The target is a eukaryotic protein annotated as a glutathione peroxidase. The site approached here by a nanobody combines a patch of aromatic and proline rings with a neighbouring polar loop. Every structure and every effect on binding described below is computed, not measured.

Target sequence: MSAIAQLVEKTIAENVIAVFSKAYCPFCTRTKSLISTLPVKKEDVAILELDQMSNGSDIQDYLHKKTNQRSVPNVFVKQQHIGGNDDFHAAHSAGKIQKLLE

Starting nanobody: DVQLVESGGGLVQAGGSLRLSCAASGFTSGITADYWGRQAPGKGREWVSGILGDGSYTAYASSVKGRFTISRDNAKNTLYLQMNNLKPEDTALYYCARYTKDDDTDDDVVYWGQGTQVTVSS

Numbering runs sequentially along each chain and follows no antibody scheme. The target's ring patch comprises Y24, C25, P26 and F27, and the binder covers it with I31, A33 and Y35 of CDR1, framework W47, L52 of CDR2, and Y99 and V110 of CDR3. Binder Y57, in CDR2, lies along the target helix bearing T29, R30 and S33. In CDR3, K101 and the acidic run D106–D108 meet the target loop R70–V72, with D108 also reaching target K22 and Q60.

## Variant 1: I31K+Y99I

I31K+Y99I is predicted to strengthen binding and becomes the running best. The lysine keeps the contact with target F27 and adds a salt bridge to target D86, a natural role for a hydrocarbon stem with a charged tip. Binder I99 still meets target Y24 and C25, but gives up the tyrosine's contact with F27 and its hydrogen bond to the V72 backbone. Binder Y35 also leaves target P26, and D108 loses its links to target K22 and Q60. The new salt bridge may outweigh these losses, although this variant cannot separate the two changes.

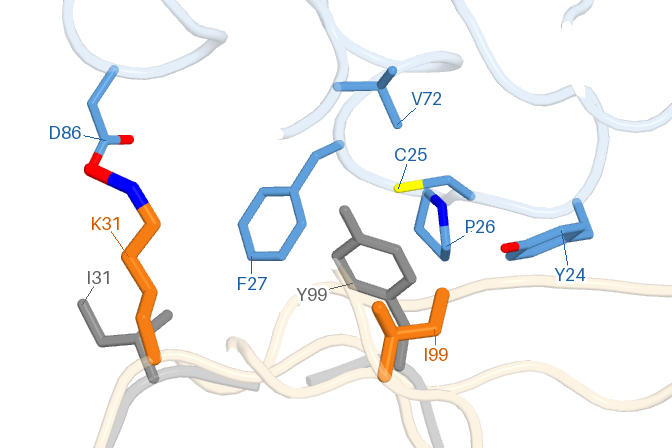
I31K+Y99I, with old side chains in gray, new ones in orange, and target residues including Y24, F27, V72 and D86 in blue. Only one of the repeated predictions is pictured each time, with dashes for its possible hydrogen bonds; the description keeps to bonds found in a majority of the models.

## Variant 2: K31I

The reversal K31I comes out far behind in the prediction. The salt bridge to target D86 disappears, and the isoleucine holds no lasting contact, even with target F27. Made alone, this change shows that the lysine matters in the I99 background, probably through its charge.

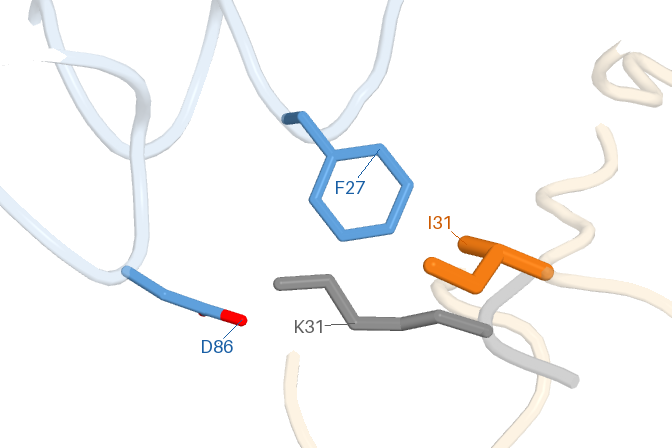
K31I beside target F27 and D86.

## Variant 3: Y35V+L52S

Y35V+L52S is predicted to weaken binding greatly and is discarded. In the running best, binder Y35 rests against target Y24, while L52 covers target P26 and F27. Both replacements are smaller, and serine is polar, so lost nonpolar packing is a plausible cause. The variant has no reliable modelled placement in which to check this.

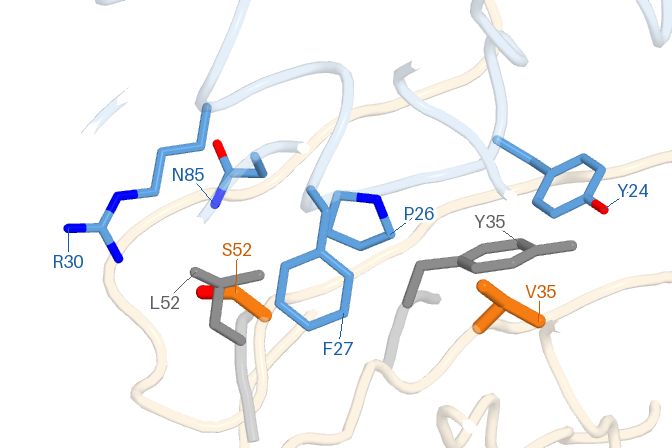
Y35V+L52S near target Y24, P26 and F27.

## Variant 4: T32Y+Y57F

T32Y+Y57F comes out ahead in the prediction, and both changes are carried forward. Binder F57 lies against target T29, R30 and S33 as the tyrosine did, suggesting that a ring suffices there without a hydroxyl. Binder position 32 only grazes target F27, before and after. The contacts do not explain the gain or assign it to either change.

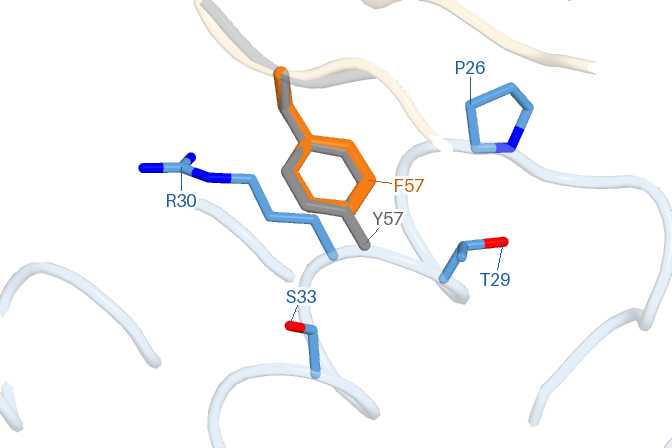
Y57F alongside target P26, T29, R30 and S33.

## Variant 5: D34G+I99R

With D34G+I99R, predicted binding weakens sharply, and the running best stands. No dependable bound arrangement emerges. Binder I99 had met target Y24 and C25, a largely nonpolar surface that may not accommodate a long, charged arginine. Binder D34 hardly reaches target P26, but glycine there could loosen CDR1.

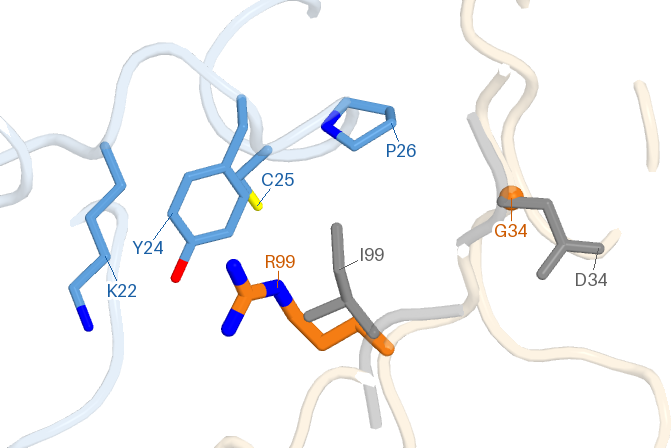
D34G+I99R laid onto the earlier design's pose, with target K22, Y24, C25 and P26.

## Variant 6: Y35W+F57Q

Y35W+F57Q falls far behind the running best in the prediction. The nanobody cannot be placed with confidence, so any explanation rests on the old contacts. Tryptophan may be too bulky where binder Y35 meets target Y24, while glutamine would replace the flat ring against target T29, R30 and S33 with a flexible polar chain.

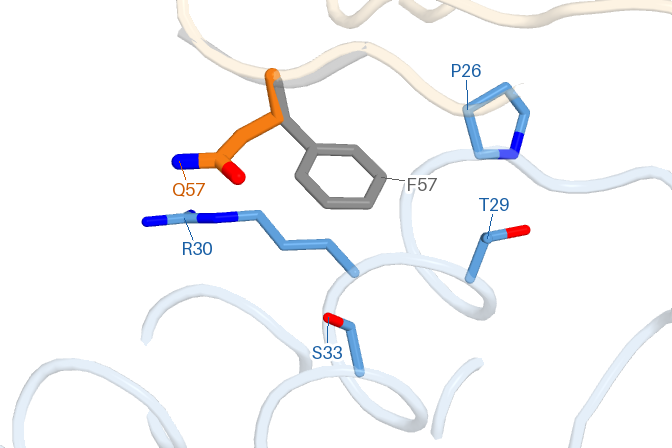
F57Q superimposed on the earlier design's pose, near target T29, R30 and S33.

## Variant 7: F57V+D106G

F57V+D106G is predicted to weaken binding severely and is not kept. Its position on the target is uncertain. Valine may be too short to span the helix surface that binder F57 covers. Glycine removes the side chain of binder D106, which hydrogen-bonds to the backbone of target R70 and S71, and may also loosen its main-chain pairing with S71. Either change could be responsible.

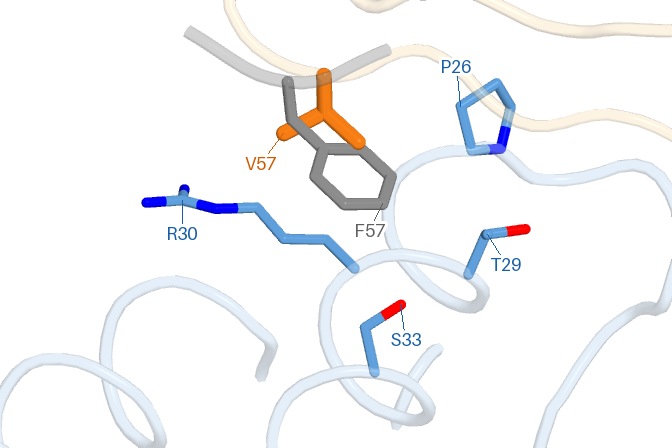
F57V with target P26, T29, R30 and S33.

## Variant 8: K31Y+I51F

The prediction puts K31Y+I51F behind the running best. The tyrosine settles against target F27 but cannot replace the lysine's salt bridge to target D86. Binder Y35 regains target P26, while position 51 remains at the margin of that proline. The result agrees with variant 2 in suggesting that charge at binder position 31 is worth more than nonpolar contact, though I51F may share the cost.

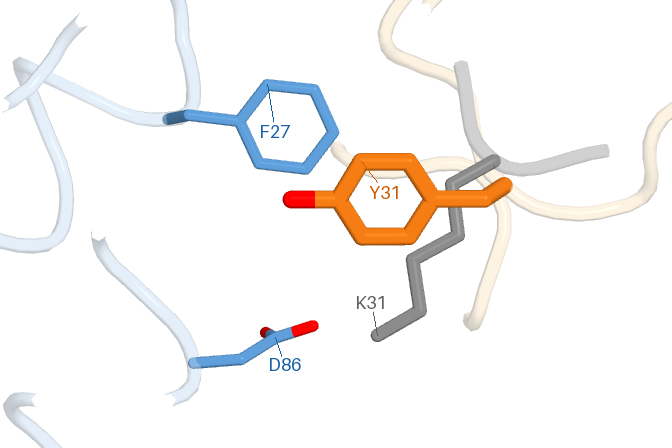
K31Y near target F27 and D86.

## Variant 9: K101Y+D106G

K101Y+D106G leaves predicted binding about the same and is not adopted. Where binder K101 only brushed target S71, the tyrosine contacts both F27 and S71 and hydrogen-bonds to the V72 backbone. Binder Y35 and D108 also pick up target P26 and K22, respectively. The glycine, however, loses the hydrogen bonds to target R70 and S71. Gains at one position may be cancelling losses at the other.

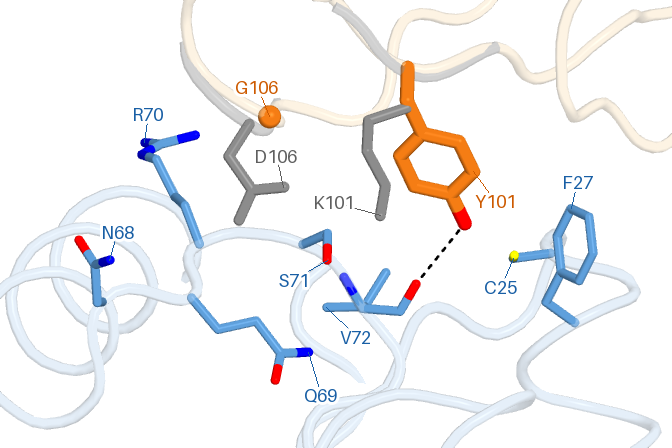
K101Y+D106G with target F27 and the loop from N68 to V72.

## Variant 10: A33I

A33I alone is predicted to weaken binding greatly, so the alanine stays. Its methyl group sits directly against target P26 and F27, and with isoleucine no convincing complex forms in the model. The likely reason is crowding, since a larger, branched side chain could hold the surrounding binder surface away from the rings.

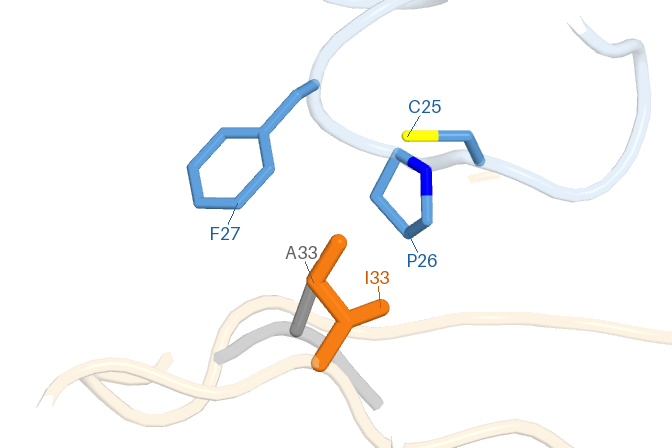
A33I facing target C25, P26 and F27.

## Variant 11: L52Y+I99V

L52Y+I99V comes out far behind in the prediction and is dropped. The tyrosine retains target P26 and F27, reaches R30 and hydrogen-bonds to N85, while binder Y35 gains target P26. The shorter valine keeps target Y24 but loses C25. That loss may be costly, or the tyrosine may fit poorly despite its extra partners. Added contacts need not make a better interface.

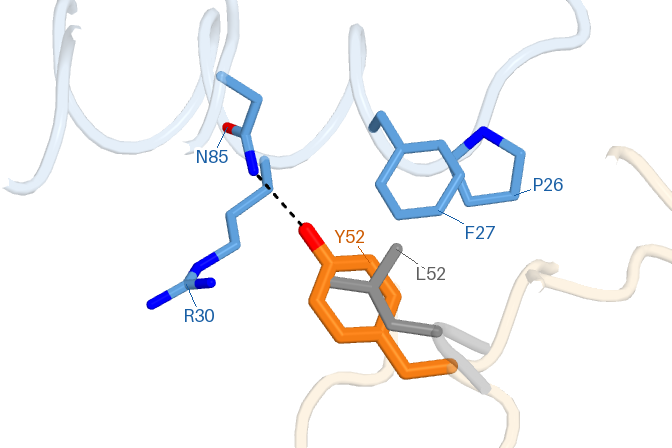
L52Y among target P26, F27, R30 and N85.

## Variant 12: L52P

Predicted binding is much weaker with L52P, and the leucine is retained. The variant finds no well-defined position on the target. Proline lacks leucine's reach toward target P26 and F27, and it also constrains the backbone, so it may disturb both the packing and the shape of CDR2.

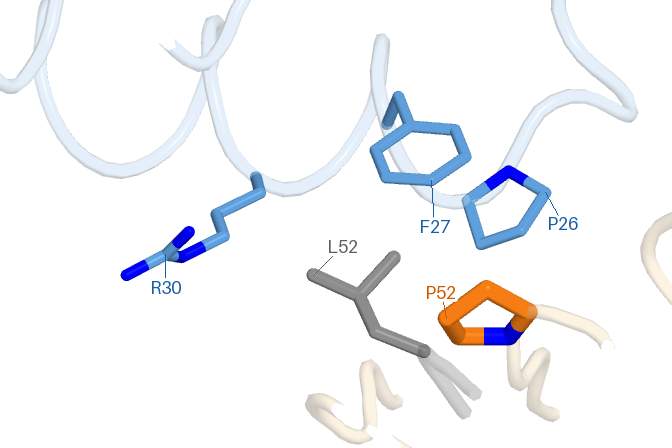
L52P beside target P26, F27 and R30.

## Variant 13: I99Y+D108E

I99Y+D108E is predicted to weaken binding, leaving the running best in place. The restored tyrosine adds target F27 to Y24 and C25. The longer glutamate keeps the hydrogen bond to the target V72 backbone, forms a salt bridge with K22 and hydrogen-bonds to Q60, but leaves S71. Binder K101 now rests on target S71, and binder D106 trades its main-chain pairing with that serine for another hydrogen bond to it. A shifted CDR3 could offset the gains, but the contacts give no clear answer.

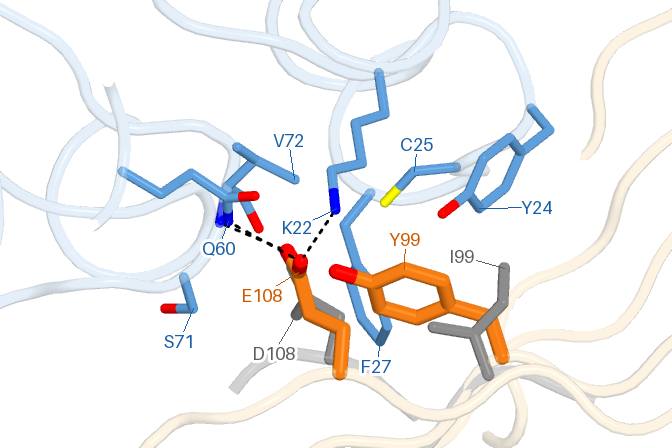
I99Y+D108E with target K22, Y24, F27, Q60, S71 and V72.

## Variant 14: G50V

G50V trails the running best by a wide margin in the prediction. Binder G50 scarcely contacts target P26, yet the valine variant has no trustworthy bound position. Glycine may be valuable here for the room it leaves, either for the target's proline or for neighbouring binder side chains.

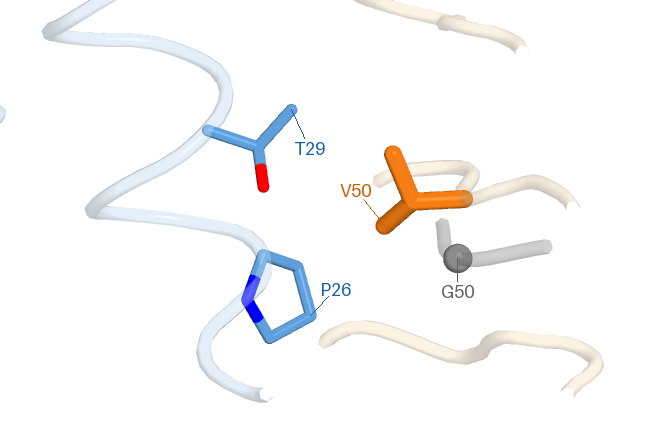
G50V near target P26 and T29.

## Variant 15: A59L

A59L is predicted to weaken binding greatly and is set aside. The alanine only skims target T29, whereas leucine presses against both P26 and T29. Elsewhere, binder W47 loses its hydrogen bond to the target Y24 backbone, V110 loses contact with the same tyrosine, and D106 rearranges along target Q69 and R70. The added bulk seems to shift the nanobody at the expense of its hold on Y24.

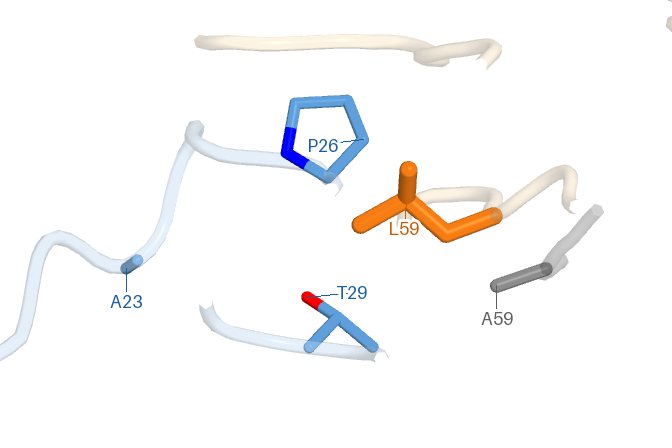
A59L with target A23, P26 and T29.

## Variant 16: K101I

K101I comes out ahead in the prediction and joins the running best. The lysine made only glancing contact with target S71, while isoleucine lies against both S71 and F27. Binder Y35 recovers target P26, and D108 regains its hydrogen bond to target Q60. Together with the tyrosine contacts in variant 9, this suggests that a hydrophobic side chain suits the space between the ring patch and the polar loop.

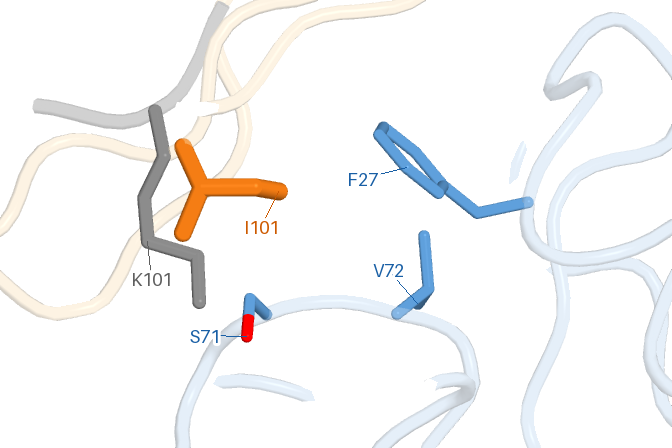
K101I beside target F27, S71 and V72.

## Variant 17: I51H

I51H is predicted to weaken binding and is not carried forward. Neither side chain makes much contact with target P26, and the only loss is the packing of binder D108 against target S71. The effect may be indirect, perhaps through the nanobody's internal packing, but the contacts do not establish a cause.

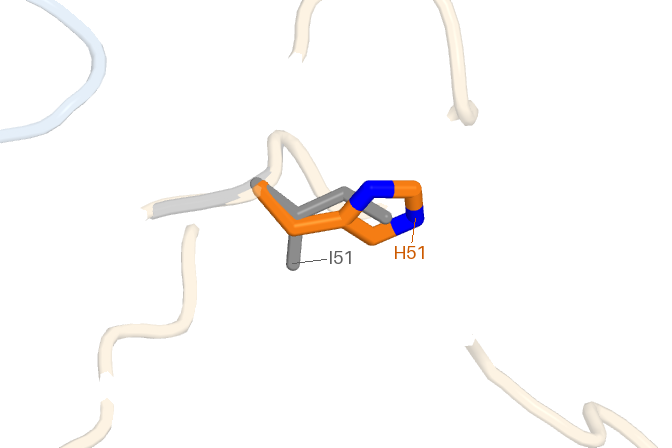
I51H, with no target residue close enough to be drawn.

## The resulting design

The best design overall is variant 16, which carries I31K+T32Y+Y57F+Y99I+K101I. It comes out far ahead of the starting nanobody in the prediction, with a confidently modelled interface.

Final sequence: DVQLVESGGGLVQAGGSLRLSCAASGFTSGKYADYWGRQAPGKGREWVSGILGDGSFTAYASSVKGRFTISRDNAKNTLYLQMNNLKPEDTALYYCARITIDDDTDDDVVYWGQGTQVTVSS

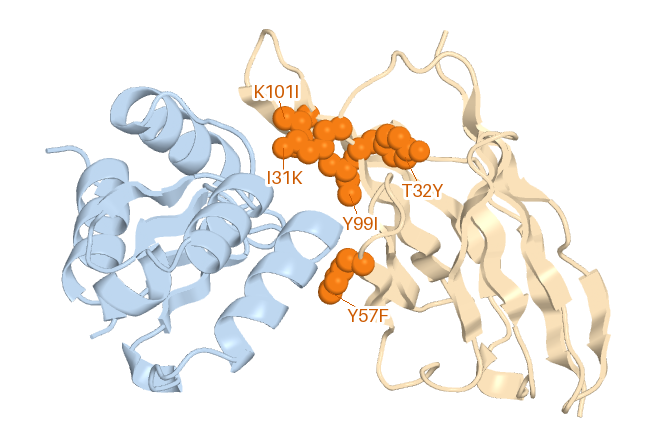
The whole final complex, with the target in pale blue, the binder in pale orange, and side chains that differ from the start as orange spheres.

## What this target wants from a binder

The predictions favor a closely fitted, largely nonpolar cover over target Y24–F27. Binder Y35, W47, I99 and V110 gather around target Y24, while a small A33 and an aliphatic L52 meet target P26 and F27. A hydrophobic residue at binder position 101 spans target F27 and S71, and an aromatic ring at 57 lies along the adjoining helix.

Around that cover, they favor complementary charges: binder K31 opposite target D86, and binder D107 and D108 opposite target R70 and K22, respectively. Binder D106 and D108 also hydrogen-bond to the backbone of the target's R70–V72 loop.

They disfavor added bulk at binder positions 33, 50 and 59, proline at 52, histidine at 51 and loss of the lysine at 31. Replacing Y35, removing the ring at 57 and placing a charge at 99 also look unfavorable, though that evidence comes only from paired changes. A new contact is best avoided when it disturbs the fit already made around the target's rings.